# Nanobody design review: a Stenotrophomonas SprT family metalloprotease

The target is a SprT family zinc-dependent metalloprotease from Stenotrophomonas sp.

Target sequence: AGMLPLRGELLPVRWQEGRFARLEIDEHGACVQWPTRAGDATLRRLLREFYEAQTRADVGRWLPKYLPGLPRAPSRVRLKVMSSQWGSLAPDGSMALDLALVLGRPEAFEYVLVHELCHLIQANHSPAFWHEVEQRFPAWREQRDYFQLEGRRLKAMLRQLL

Starting nanobody (VHH), numbered sequentially rather than by an antibody scheme: QVQLQESGGGLVQAGGSLRLSCAASGSTSGIIIWGWYRQAPGKEREQVAGINRDGETHYADSVKGRFTISRDNDTVYLQMNSLKPEDTAVYYCAAFPIDTRDPATLILYWGQGTQVTVSS

All structures and effects on binding described here come from computational prediction, not from laboratory measurement.

## Step 1: T105Y

Replacing Thr105 in the binder's CDR3 with tyrosine is predicted to be severely damaging. The threonine rests against target Arg76, whereas the mutant cannot be placed on the target with confidence. A large ring may not fit where the small, branched side chain sits, though there is no reliable structure to confirm this. The starting sequence remains the working design.

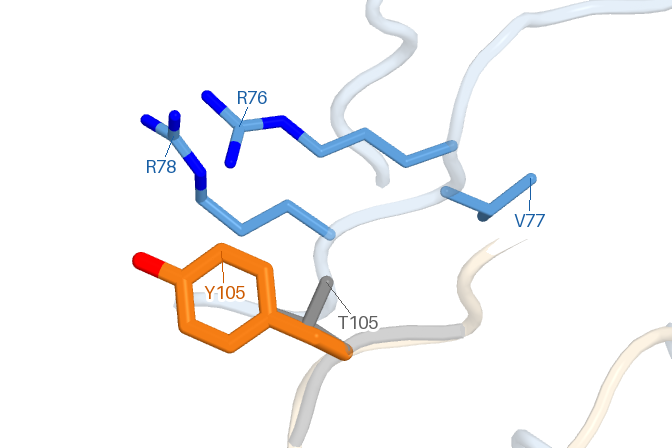
T105Y with the old side chain in gray, the new one in orange, and target Arg76, Val77 and Arg78 in blue. These views use one predicted model apiece and draw its polar contacts as dashes; the text follows the consensus of the predictions, so the two can differ.

## Step 2: G30L

The CDR1 mutation G30L is predicted to boost binding. Neither glycine nor leucine makes a stable contact with the target here, but binder Thr105, in CDR3, gains packing against target Arg78. Leucine restricts the backbone more than glycine does, so it may help settle the binder's loops. That is an inference, as no direct contact explains the gain. Leu30 joins the working design.

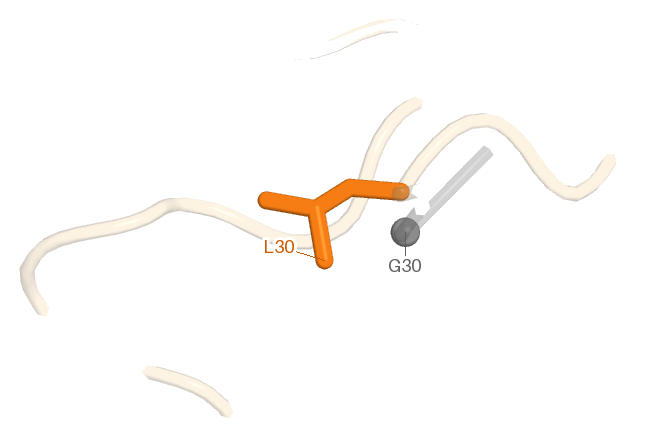
G30L, with no target residue near enough to be drawn.

## Step 3: Y59F

Y59F, in CDR2, is predicted to be neutral. Binder Tyr59 only grazes target Pro68, and phenylalanine does the same. The two side chains differ by a hydroxyl group, which appears to contribute little at this edge of the interface. The working design keeps Tyr59.

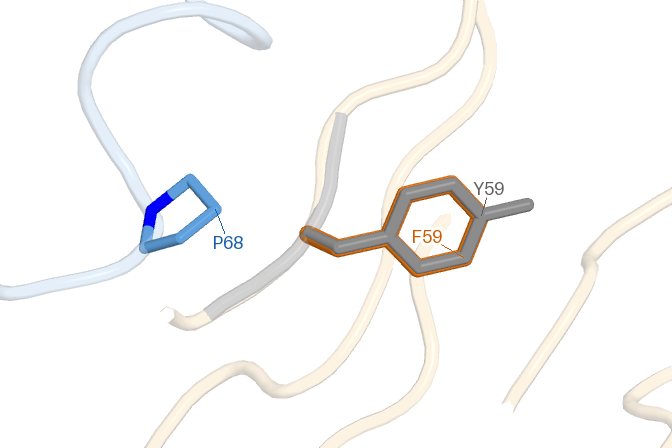
Y59F beside target Pro68.

## Step 4: N52S

Shortening the binder's CDR2 residue Asn52 to serine is predicted to diminish binding. Asparagine forms a hydrogen bond to the backbone of target Gly60, in a helix. Serine loses that bond and only brushes target Gly60 and Pro64. Although it can form hydrogen bonds too, it is probably too short to reach the same partner. Asn52 stays.

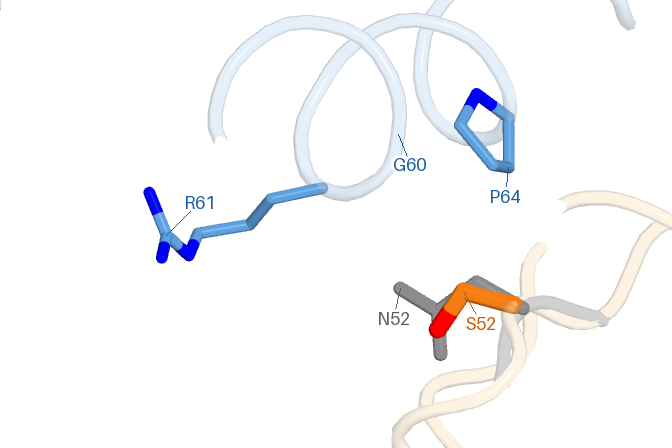
N52S with target Gly60, Arg61 and Pro64.

## Step 5: L106P

In CDR3, L106P is predicted to be strongly deleterious. Binder Leu106 lies against target Arg56 and Val77, and its backbone forms a hydrogen bond with that of Val77. With proline, no dependable complex emerges. Proline lacks an amide hydrogen and constrains the chain, so it probably disrupts the pairing with the target's strand. The mutation is dropped.

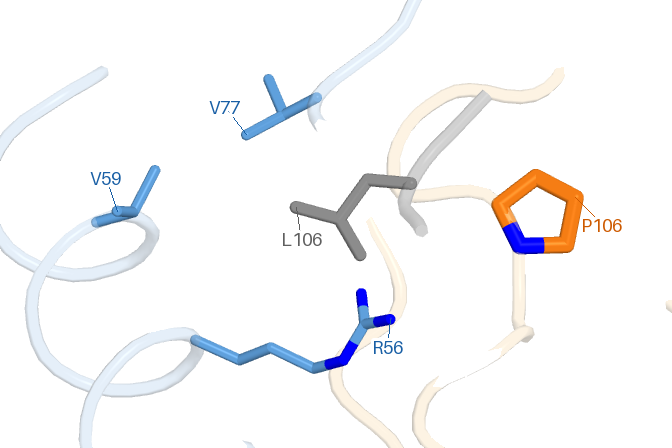
L106P with target Arg56, Val59 and Val77.

## Step 6: H58Y

Tyrosine in place of His58, in the binder's CDR2, is predicted to be tolerated, with no net gain. Both rings sit against target Pro64 and Lys65, which suggests that this helix surface accepts either flat side chain. The hydrogen bond from binder Asn52 to target Gly60 disappears, and the contacts do not show why that carries no overall cost here. His58 is retained.

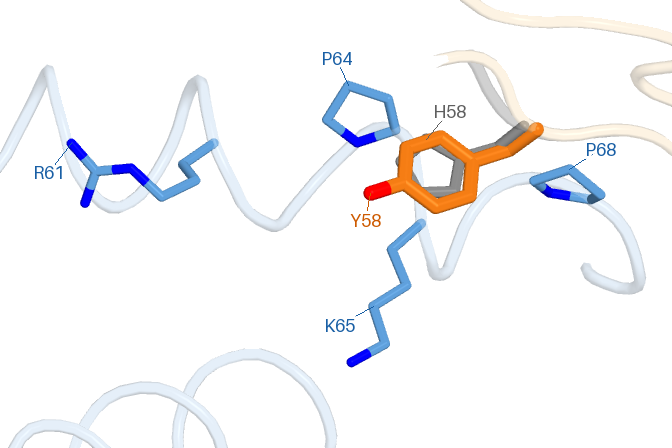
H58Y with target Arg61, Pro64, Lys65 and Pro68.

## Step 7: I33Y

I33Y, in CDR1, is predicted to diminish binding sharply. Binder Ile33 fits against target Gly60, Leu63 and Pro64. Tyrosine instead meets target Leu67 and Pro68, farther along the helix, and the nanobody shifts. Binder Ile32 and Asn52 now lean on target Pro64, and binder His58 on target Pro68.

In exchange, binder Tyr37 leaves target Ala73, binder Gln47 leaves target Leu67, and binder Asn52 loses its hydrogen bond to target Gly60. The ring seems too bulky for the isoleucine's site, and the new contacts do not make up for the displacement. The working design keeps Ile33.

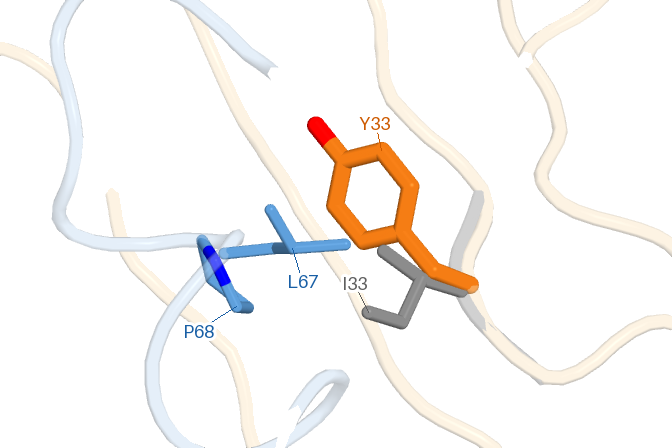
I33Y with target Leu67 and Pro68, the old binder superimposed on the new pose.

## Step 8: F96L

Changing Phe96 to leucine in the binder's CDR3 is predicted to be highly damaging. The phenylalanine touches both target Leu63, in the helix, and target Pro74, in the following loop. The leucine variant has no trustworthy placement on the target. Since leucine is also hydrophobic, the reach and flat shape of the ring are probably what matter. Phe96 stays.

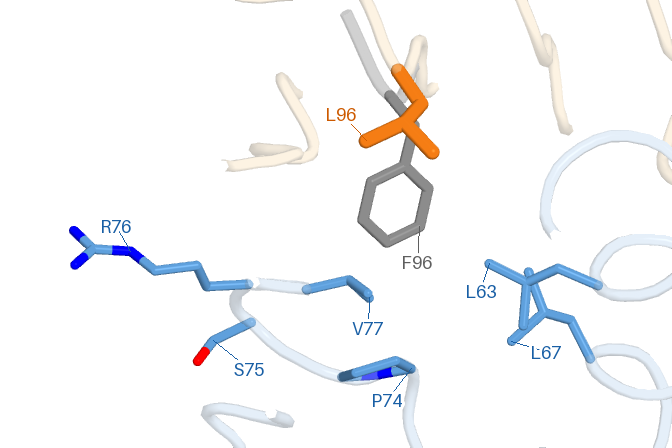
F96L with target Leu63, Leu67 and Pro74 through Val77.

## Step 9: Y59N

The CDR2 mutation Y59N is predicted to leave binding about unchanged. Asparagine, like tyrosine, makes only glancing contact with target Pro68. Taken with Y59F, this suggests that the interface depends on neither the hydroxyl nor the ring at this binder position. The mutation is not carried forward.

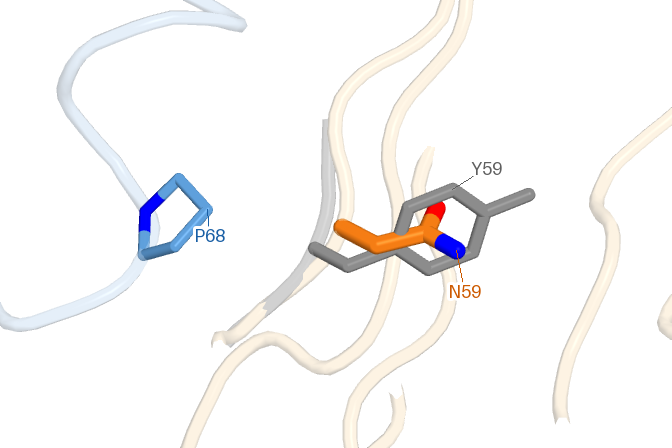
Y59N beside target Pro68.

## Step 10: I107L

Swapping the binder's CDR3 residue Ile107 for leucine is predicted to be neutral. Isoleucine skims target Ser75 and Arg76, while leucine settles more fully against Arg76. Meanwhile, binder Thr105 loses its packing with target Arg78. One contact along the strand may simply be traded for another, and the working design keeps Ile107.

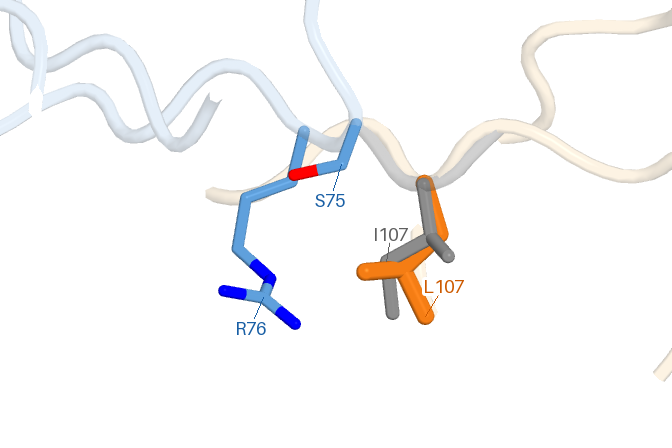
I107L with target Ser75 and Arg76.

## Step 11: F96I

F96I, in CDR3, is predicted to diminish binding greatly. Where binder Phe96 spans target Leu63 and Pro74, isoleucine hardly reaches Leu63 and misses Pro74. Binder Leu108 also loses its packing against target Ser75. As with leucine, a shorter aliphatic side chain seems unable to fill the space between the target's helix and loop. The mutation is rejected.

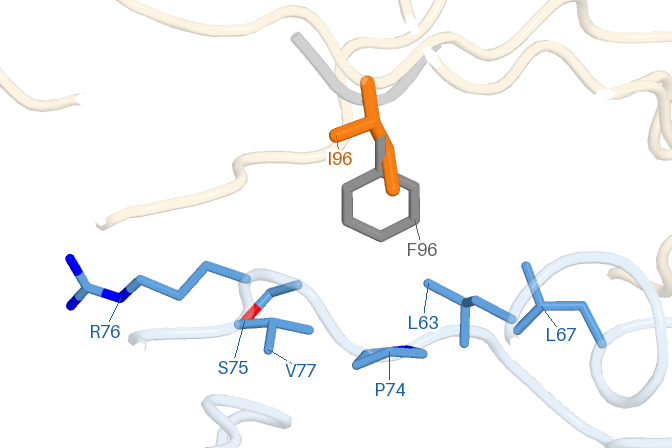
F96I with target Leu63, Leu67 and Pro74 through Val77.

## Step 12: I98G

Removing a CDR3 side chain with I98G is predicted to be strongly deleterious. Binder Ile98 lies against target Arg56, whose long side chain offers nonpolar surface as well as charge. Glycine holds no lasting contact, and binder Leu108 stops packing against target Ser75.

Binder Ile32 picks up target Gly60 and binder His58 picks up target Pro68, but these do not compensate. Lost packing and a more flexible CDR3 are both plausible causes. Ile98 remains.

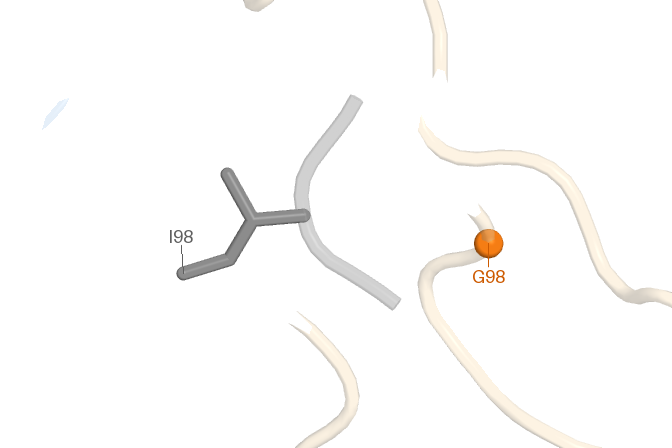
I98G with the old binder superimposed on the new pose and no target residue near enough to be drawn.

## Step 13: I33W

Tryptophan in place of Ile33, in the binder's CDR1, is predicted to be severely damaging. Isoleucine sits against target Gly60, Leu63 and Pro64, while the mutant yields no confident arrangement of the two proteins. Target Gly60 has no side chain and lets the binder approach closely, which probably leaves too little room for either tryptophan or tyrosine. Ile33 is kept.

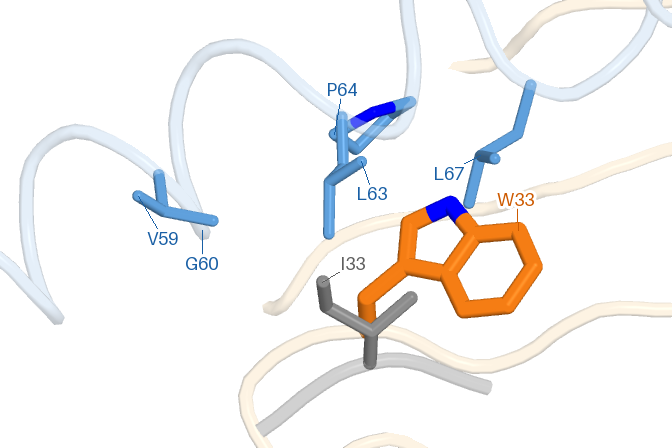
I33W with target Val59, Gly60, Leu63, Pro64 and Leu67.

## Step 14: E56I

In CDR2, E56I is predicted to be neutral. Binder Glu56 has only marginal contact with target Arg61, and isoleucine has no consistent contact at all. Nearby opposite charges might suggest a useful salt bridge, but the result implies that this pair contributes little. The working design is unchanged.

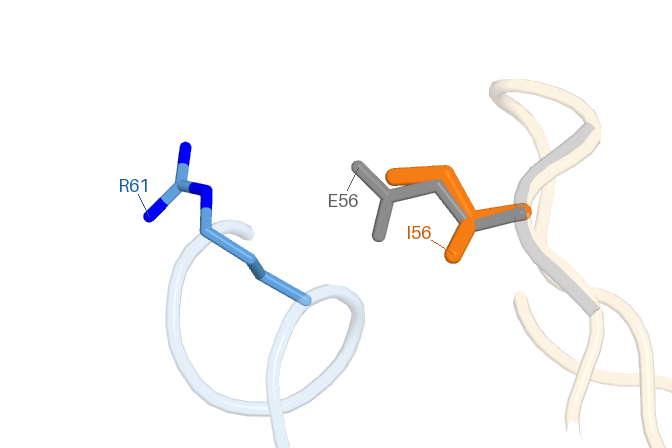
E56I beside target Arg61.

## Step 15: I32T

The CDR1 mutation I32T is predicted to diminish binding by a large margin. Binder Ile32 touches target Arg56 and Gly60 only lightly, and threonine keeps no stable contact. So small a change in contacts does not explain the size of the loss. Isoleucine may support the binder's own loops in a way that the smaller, more polar threonine cannot. Ile32 stays.

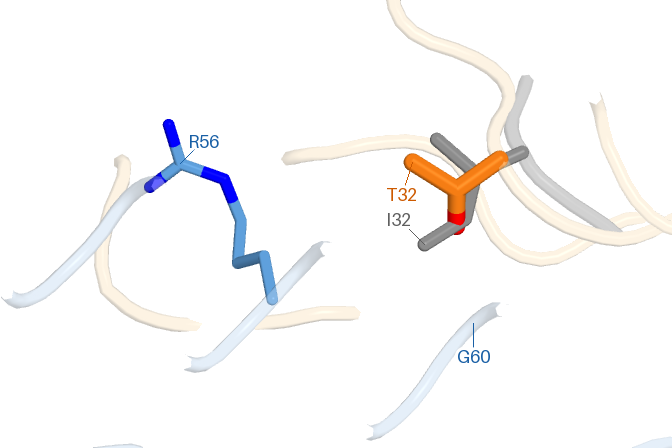
I32T with target Arg56 and Gly60.

## Step 16: F96Y

Changing Phe96 to tyrosine in the binder's CDR3 is predicted to be beneficial. The ring still rests on target Leu63, while packing against target Pro74 gives way to a hydrogen bond with that residue's backbone. Proline has no amide hydrogen, so the likely bond runs from the tyrosine hydroxyl to its carbonyl oxygen.

Tyrosine appears to preserve the aromatic shape that leucine and isoleucine lack, while adding a polar group where the target can accept one. Tyr96 joins Leu30 in the working design.

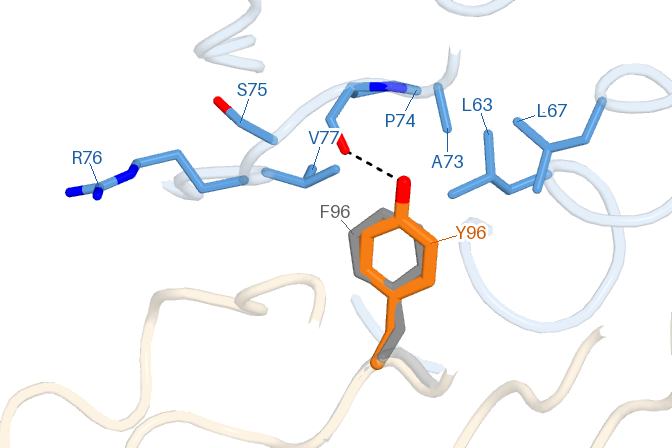
F96Y with target Leu63, Leu67 and Ala73 through Val77.

## Step 17: L106I

L106I, in CDR3, is predicted to be tolerated without improving binding. Like binder Leu106, isoleucine contacts target Arg56 and Val77 and keeps the main-chain hydrogen bond with Val77. Set beside the proline result, this suggests that side-chain branching matters little as long as the backbone can pair. Leu106 is retained.

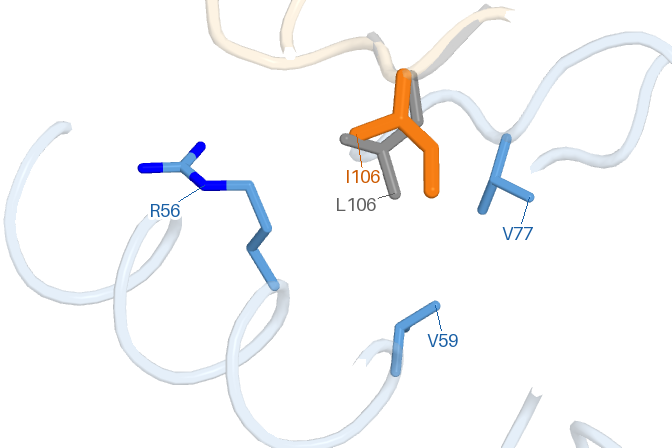
L106I with target Arg56, Val59 and Val77.

## Step 18: I107M

Methionine in place of the binder's CDR3 residue Ile107 is predicted to be neutral. It turns a faint touch on target Ser75 and Arg76 into packing against Arg76. However, binder Ile32, which packs against target Arg56 in the current working design, loses that contact. As with leucine, closer contact with target Arg76 comes with a loss elsewhere that may offset it. The mutation is not adopted.

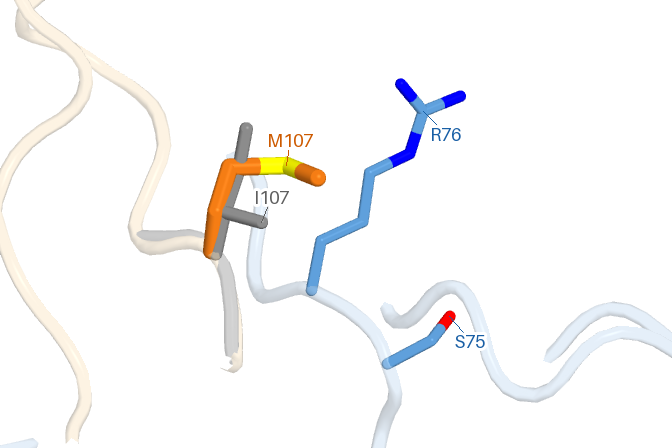
I107M with target Ser75 and Arg76.

## The resulting design: G30L/F96Y

The best design carries G30L/F96Y. Together these mutations are predicted to boost binding greatly over the starting nanobody, and the interface is modelled with confidence.

Final sequence: QVQLQESGGGLVQAGGSLRLSCAASGSTSLIIIWGWYRQAPGKEREQVAGINRDGETHYADSVKGRFTISRDNDTVYLQMNSLKPEDTAVYYCAAYPIDTRDPATLILYWGQGTQVTVSS

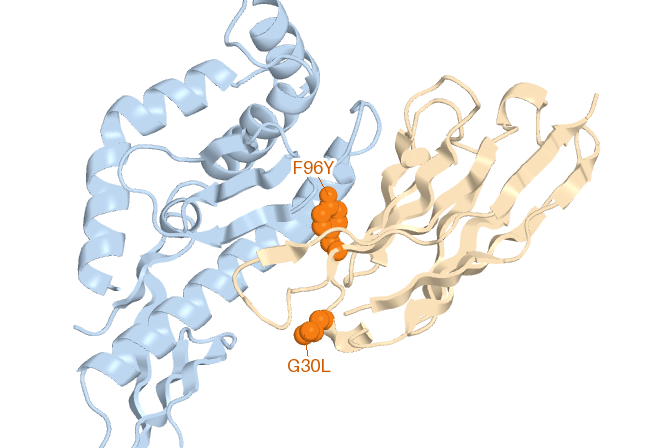
The whole final complex, with the target in pale blue, the binder in pale orange and the G30L/F96Y side chains as orange spheres.

## What the predictions favor against this target

The predictions favor a CDR3 that pairs with the target's strand and the adjoining loop. Binder Ala104, Leu106 and Leu108 form backbone hydrogen bonds with target Leu79, Val77 and Ser75, respectively. Binder position 106 accepts leucine or isoleucine but not proline, and position 105 fares much better with threonine than with tyrosine.

Nearby, target Arg56 is met by binder Ile32, Ile98 and Leu106, and by a hydrogen bond from the backbone of binder Pro103. Both isoleucines are worth keeping, since threonine at 32 and glycine at 98 are each predicted to be highly damaging.

Along the target's helix, side-chain shape appears decisive. Binder position 96 favors an aromatic ring against target Leu63, and tyrosine, which also bonds to the backbone of target Pro74, is the best of those tried. Leucine and isoleucine should be avoided there. Binder position 33 shows the reverse preference, favoring isoleucine over tyrosine or tryptophan. At binder position 52, asparagine reaches the backbone of target Gly60 where serine does not, and position 58 accepts histidine or tyrosine. The binder's framework residues Tyr37 and Gln47 also contact the target, but their preferences are untested.

The substitutions tried at binder positions 56, 59 and 107 make little predicted difference. Sparse contact does not always mean a position is unimportant, however: the predictions favor leucine over glycine at binder position 30, although neither holds a steady contact with the target.